Nanobody design against excinuclease ABC subunit C from Roseivirga

Target sequence: MAYGGSVYILTNKNKTTLYTGVTSDLGARLRQHRNKAFPNSFTARYNLTVLVYMEHFSSIEEAIQREKAIKAKTRANKEKLIDSVNPNWDDLANEVLNW

Starting nanobody, numbered sequentially along the chain: QVQLVESGGGLVQAGGSLRLSCAASGYIDRILIIGWFRQAPGKEREGVAAMLADGNFTLYADSVKGRFTISRDKGKNTVYLQMDSLKPEDTATYYCAARLNNGGPEPVYQWGQGTQVTVSS

Modelled complex:
């Protein structure tokens, strides 16, 4: 019901690599990354620590479908999506974790 | 420049409800995240609830989940905090705050003047 899922996009400091993910708890997922819970993961190996996009859905199934749609976009279209809500690509992780 | 003006605070008995409003004006396109903090006397200011300016993501402090709801009125650039099942522990000055999209390494926030919420037992 209120638990749903979130779709998010991470990037590295230099903004050269994008990663799209889906999770039932974005804060917990970001804390796992910060604590190096999965040191061999793609996001850990490529230092993808900058949260540039997020979107929440009331069901995890909707979030999964949105994740698939975003992953199917070209790099240019993923950038347009990020730009539409976060034109300066500010890191939003601190607000998710500490608001 | 962005201006934030809160309203809707007051005195309410425990178990009651209040709705706070935050009217945003000025260069509101710079707002990336908008929401509410609170500060009780002698305590650190703490986050209560926030939303992305486009409305597609919300955050809540654990202490208020299920009792408070953040929402917006797109036509009036107004963000609301519906506060239900209020407890004496919710007594605080409530501040509207906006995280601006500034492009730098440190976030820049704009703050409202605050509105007092007092919950009597």
């Amino acid at each position: 019901m209120a638990y749903g899922g979130s779709v998010y996009i991470l990037t590295n400091k230099n903004k050269t690599t994008l990663y799209t993910g889906v999770t039932s708890d974005l804060g917990a997922r970001l804390r796992q990354h910060r604590n190096k819970a999965f040191p061999n993961s793609f996001t850990a190996r490529y230092n993808l620590t900058v949260l540039v996009y997020m979107e929440h859905f009331s069901s995890i199934e909707e979030a999964i479908q949105r994740e698939k749609a975003i992953k199917a976009k070209t790099r240019a279209n993923k950038e347009k999506l990020i730009d539409s809500v976060n034109p300066n690509w500010d890191d939003l992780a601190n607000e998710v974790l500490n608001w | 420049q962005v201006q934030l003006v809160e309203s809707g605070g007051g005195l309410v008995q425990a178990g009651g409800s209040l709705r706070l409003s935050c009217a945003a004006s000025g260069y509101i396109d710079r707002i990336l995240i908008i929401g509410w903090f609170r500060q009780a006397p002698g305590k650190e200011r703490e986050g209560v609830a926030a939303m992305l300016a486009d409305g597609n993501f919300t955050l809540y402090a654990d202490s208020v989940k299920g009792r408070f709801t953040i929402s917006r009125d797109k036509g009036k650039n107004t963000v609301y905090l519906q506060m239900d099942s209020l407890k004496p522990e919710d007594t605080a000055t409530y501040y509207c705050a906006a995280r601006l999209n500034n492009g730098g390494p440190e976030p820049v926030y704009q703050w409202g003047q605050g509105t007092q919420v007092t919950v009597s037992s």

All structures and binding outcomes here were computed, and none were measured.

1. I33T, G104R and Y109F on the target: probable impairment, and a large one. The variant could not be placed reliably. Originally, Ile33 in CDR1 and Tyr109 in CDR3 both met the target's Glu95 and Trp99, while Gly104 grazed its Asp90. Losing nonpolar bulk at 33 and the Tyr109 hydrogen bond to Glu95 may both have hurt. The starting design remained the current lead.

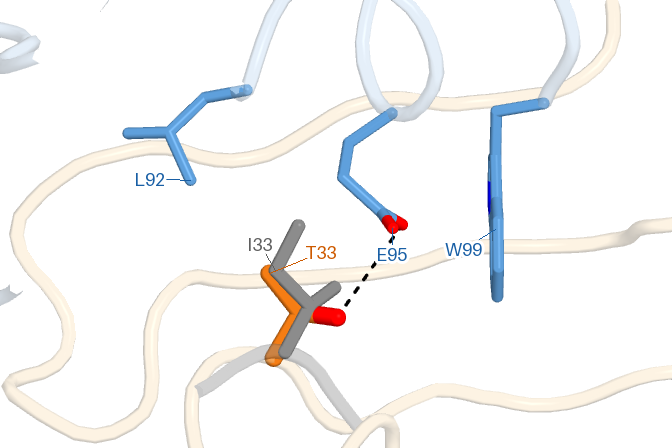
I33T near target Leu92, Glu95 and Trp99, with the old side chain gray, the new one orange and the target's residues blue. Here and below, any dashes link polar atoms that lie close in one sampled model; some don't hold up in repeat predictions, and the text doesn't count them.

2. Next to the current lead, the L52I, G104Y and P107L variant was predicted to bind far worse. Ile52 in CDR2 kept target Met54 and added Leu92, Leu107 leaned on Glu95, and Tyr104 only brushed Asp90. However, target Trp99 lost its contact with Ile33 and its hydrogen bond from the framework backbone at Trp36, which may have outweighed the gains.

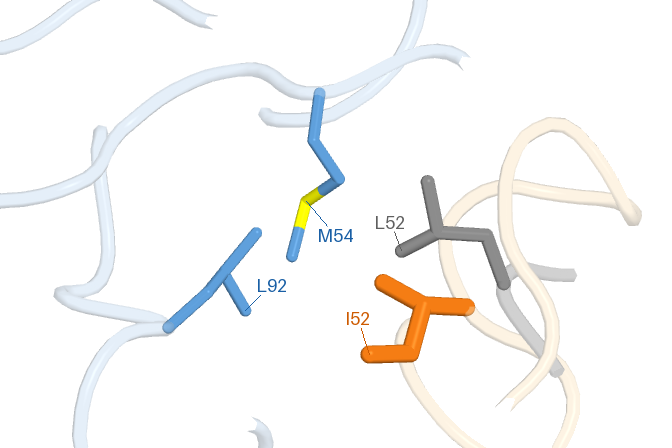
L52I beside target Met54 and Leu92.

3. With G35L and F57M, modelled binding was much looser. Leu35 pressed against target Trp99, which glycine had scarcely reached, and the backbone hydrogen bonds from binder Trp36 and Ala49 to that residue vanished, suggesting crowding. In CDR2, Met57 kept target Met54, Glu55 and His56 but missed Leu26, which the phenyl ring had reached.

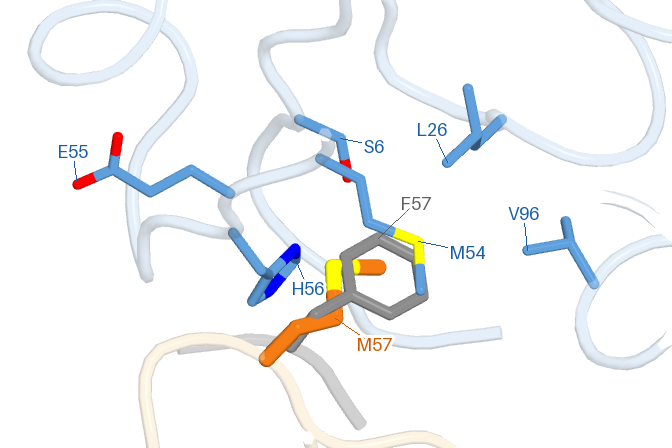
F57M among target Leu26, Met54, Glu55 and His56.

4. R30S and I33F brought a predicted affinity gain and gave the new lead. Neither residue at CDR1 position 30 held a stable contact. Phe33 retained target Glu95 and Trp99 and extended to Met54 and Leu92. Fuller coverage of this hydrophobic patch was the likelier cause, although the changes were not separated.

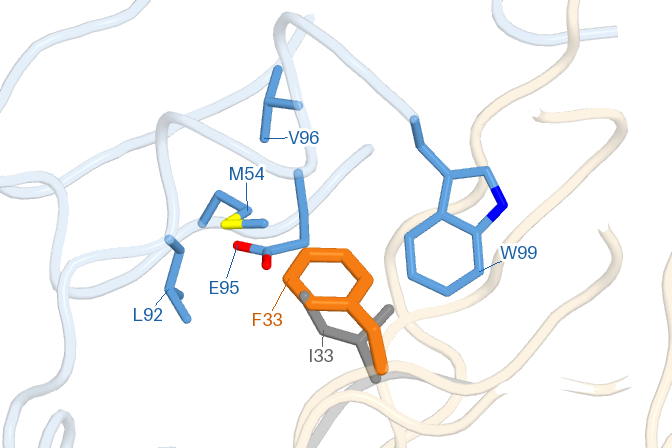
I33F with target Met54, Leu92, Glu95 and Trp99.

5. N56E and R99A on the target: probable severe impairment. No dependable pose emerged. Binder Arg99 in CDR3 had formed salt bridges with target Asp90 and Glu95 and a hydrogen bond to the Asp91 backbone, none of which an alanine side chain can supply. Asn56 had paired backbone to backbone with target His56, and glutamate there added negative charge near an acidic surface.

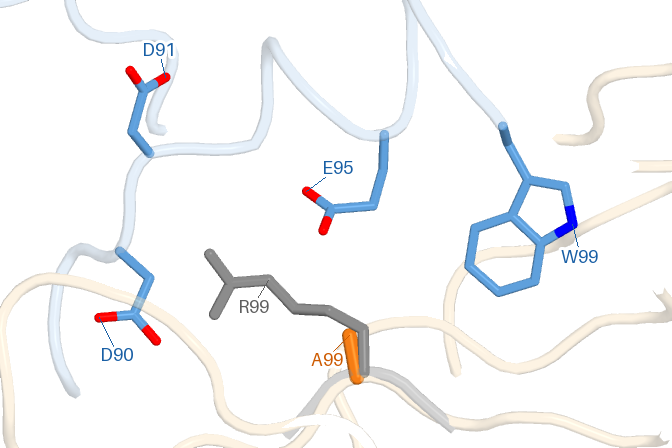
R99A, overlaid on the earlier design's pose, near target Asp90, Asp91 and Glu95.

6. Against the current lead, L52T, L59E and Y109Q were expected to bind far worse. The binder's position was again uncertain. Leu52, Leu59 and Tyr109 had covered target Met54, Val96 and Trp99 respectively. Making all three more polar probably removed too much hydrophobic contact, and Glu59 may also have been repelled by target Glu95.

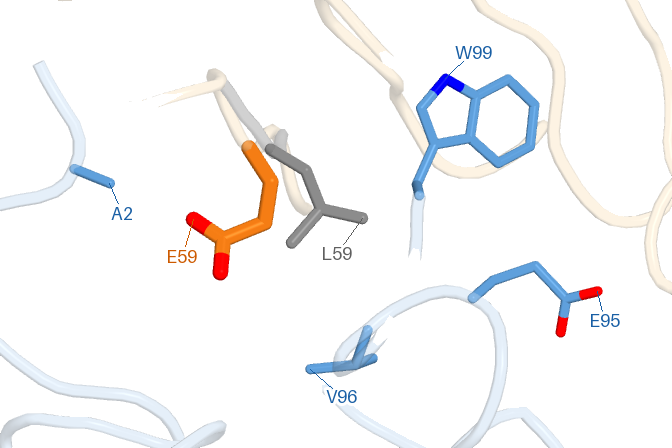
L59E, overlaid on the earlier design's pose, near target Glu95, Val96 and Trp99.

7. With F33L, D54N and N101K, predicted binding tightened, and the variant became the lead. Leu33 kept only target Glu95 and Trp99, and Asn54 rested on Val85 as aspartate had. Lys101 kept Pro87 but gave up hydrogen bonds to Asn86, Asn88 and Asp90. These thinner contacts did not explain the gain. Removing an acid and adding a base may have suited the acidic surface.

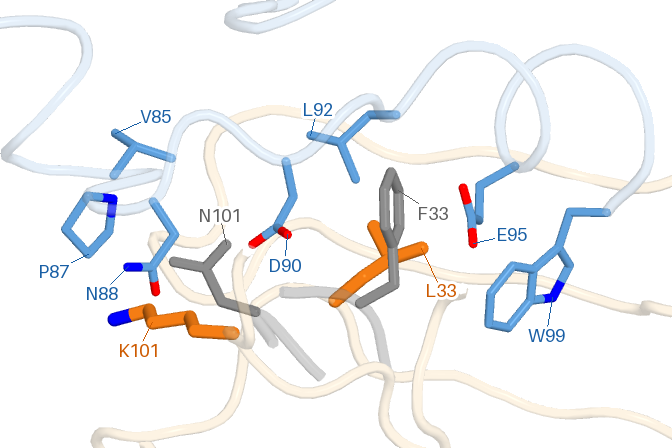
N101K and F33L with target Pro87, Asn88, Asp90, Glu95 and Trp99.

8. G104D and P107E were flagged for a large predicted affinity loss. Gly104 and Pro107 had lain lightly against target Asp90 and Glu95, and neither replacement held a contact. Binder Arg99 also lost its hydrogen bond to the Asp91 backbone. Charge repulsion was a plausible cause, as was altered CDR3 shape after replacing both a glycine and a proline.

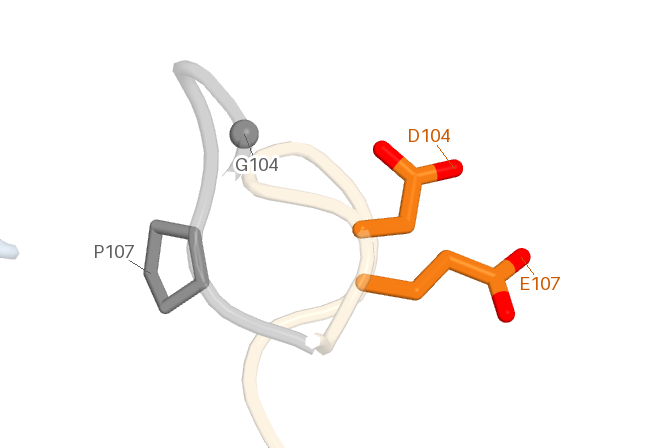
G104D and P107E, with the old binder overlaid on the new pose and no target residue near enough to draw.

9. G35F and F57Y on the target: probable major impairment. Tyr57 kept the same partners as phenylalanine, whereas Phe35 met target Glu95. Binder Leu33, Trp36 and Phe37 all lost their hold on target Trp99. As in step 3, bulk at 35 seemed to disturb the seating of that tryptophan.

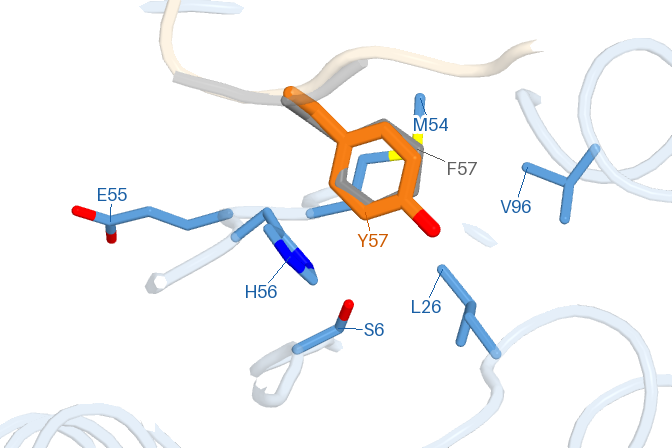
F57Y among target Leu26, Met54, Glu55 and His56.

10. Beside the current lead, L33V, L59Y and Y109I had far worse predicted binding. Val33 kept target Glu95 and Trp99, and Tyr59 added Trp99 to the existing Val96 contact. Ile109 disengaged, forfeiting the tyrosine's hydrogen bond to Glu95 and its packing against Trp99. That was the most visible loss, though it was not isolated.

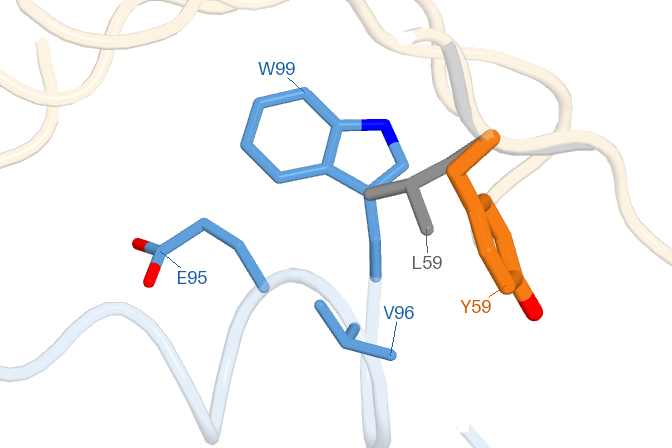
L59Y near target Glu95, Val96 and Trp99.

11. With R99N and P107R, computed binding was looser. Arg107 took over the salt bridges to target Asp90 and Glu95 and the hydrogen bond to the Asp91 backbone. Asn99 hydrogen-bonded to Glu95, while Tyr109 stopped doing so. Relocating the arginine within CDR3 apparently compensated only in part.

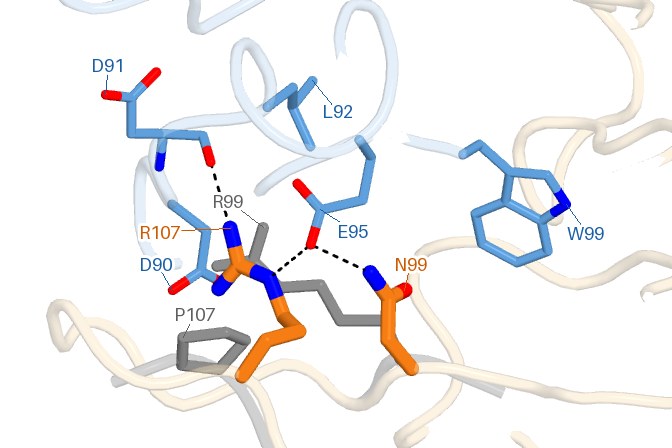
R99N and P107R with target Asp90, Asp91 and Glu95.

12. A50W and A53S in CDR2 gave a predicted affinity gain and were carried forward. Ala50 had touched only target Trp99. Trp50 also covered Glu95 and Val96 and hydrogen-bonded to the Glu95 backbone, while Ser53 just reached Val85. The indole's broad face and NH donor probably outweighed the loss of the salt bridge from binder Arg99 to Asp90.

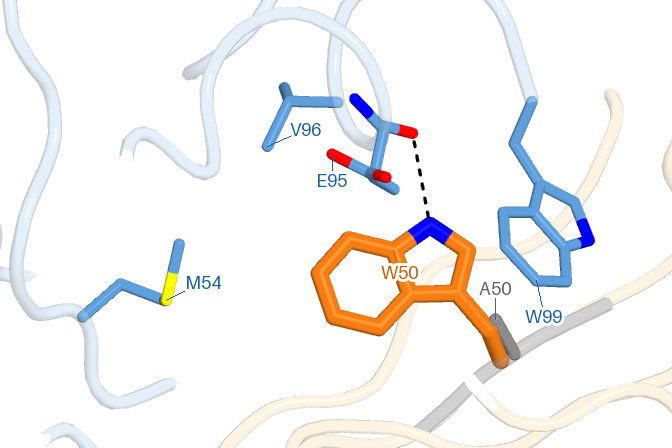
A50W against target Glu95, Val96 and Trp99.

13. L32K, P107R and Y109H on the target: probable heavy impairment. In CDR1, Lys32 traded leucine's packing against target Asn86, Asp90 and Leu92 for salt bridges to Asp90 and Glu95. Arg107 bonded to the target backbone at Asn98 and Trp99. His109 kept Trp99, but both it and Trp50 lacked the earlier hydrogen bonds to Glu95. Added positive charge seemed a poor substitute for close fit.

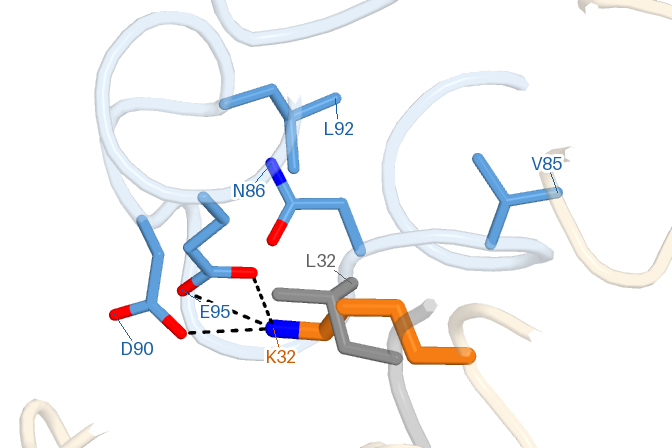
L32K near target Asn86, Asp90, Leu92 and Glu95.

14. Relative to the current lead, F57W and P107M were modelled to bind far worse. Trp57 kept the phenylalanine's partners and added target Val96, and Met107 met Asn94. Yet Leu33 and the backbones of Trp36 and Ala49 let go of target Trp99. Either larger side chain could have shifted the fit.

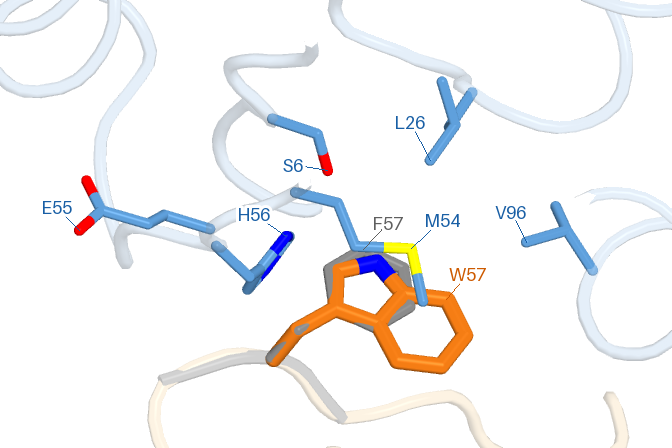
F57W among target Leu26, Met54, His56 and Val96.

15. With G35K, N54Q and Y109F, predicted binding weakened. Lys35 formed a salt bridge with target Glu95 and touched Trp99, and Gln54 stayed on Val85. Phe109 lacked the hydroxyl that had bonded to Glu95. Binder Leu33, Trp36 and Phe37 again lost target Trp99, suggesting that even a complementary charge at 35 took up needed room.

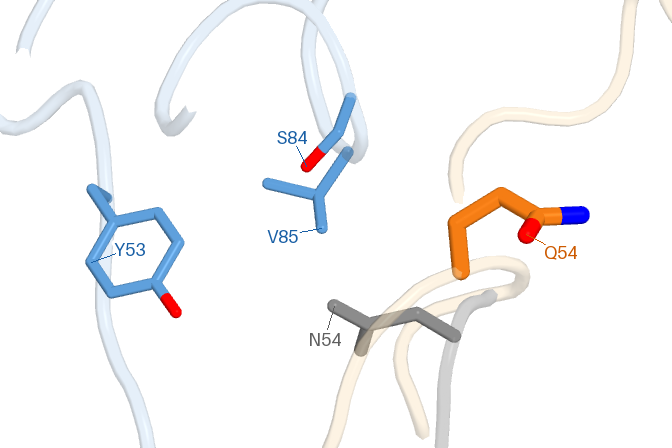
N54Q near target Tyr53, Ser84 and Val85.

16. L33P and N102R were flagged for a predicted affinity loss. Arg102 preserved the backbone hydrogen bond to target Asp90 and added a salt bridge to Asp91. Pro33 left Glu95 and Trp99 and only skimmed Val85 and Leu92, while binder Leu32 lost Asn86, Asp90 and Leu92. Proline may have distorted CDR1.

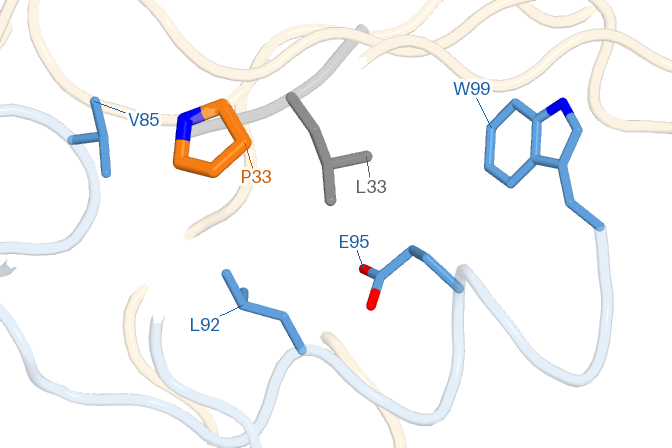
L33P with target Val85, Leu92, Glu95 and Trp99.

The best design came from step 12 and carried R30S, I33L, A50W, A53S, D54N and N101K. It was predicted to bind far better than the start, with a confidently modelled interface.

Final sequence: QVQLVESGGGLVQAGGSLRLSCAASGYIDSILLIGWFRQAPGKEREGVAWMLSNGNFTLYADSVKGRFTISRDKGKNTVYLQMDSLKPEDTATYYCAARLKNGGPEPVYQWGQGTQVTVSS

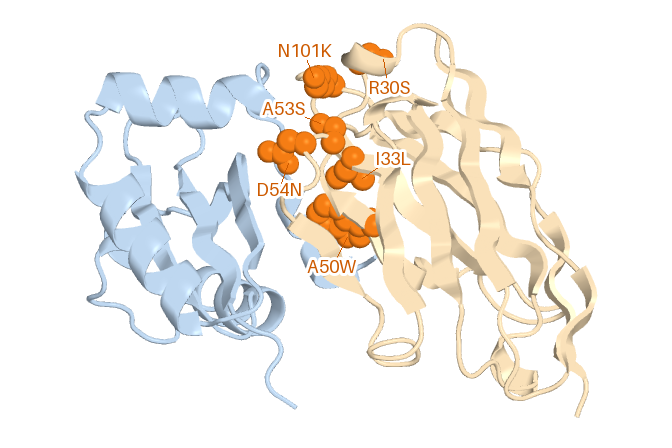
The final complex, with the target pale blue, the binder pale orange and side chains that differ from the start as orange spheres.

The predictions favored enclosing target Trp99 with binder Leu33, Phe37, Trp50 and Tyr109, backed by main-chain hydrogen bonds from positions 36, 47 and 49. Leucine or phenylalanine at 33 appeared in improved designs, and glycine at 35 seemed to leave essential space. Hydrophobic side chains suited the adjoining surface: Leu32 on target Leu92, Leu52 on Met54 and Val85, Phe57 on Leu26 and Met54, and Leu59 on Val96.

For the target's acidic stretch, they favored Arg99 and the Tyr109 hydroxyl at Glu95, with the binder backbone at 102 and 103 bonding to Asp90. They disfavored new acids nearby, side chains at 35, replacement of Pro107 or Tyr109, and salt bridges gained at the expense of packing. Every step combined changes, so these single-position preferences remained inferences.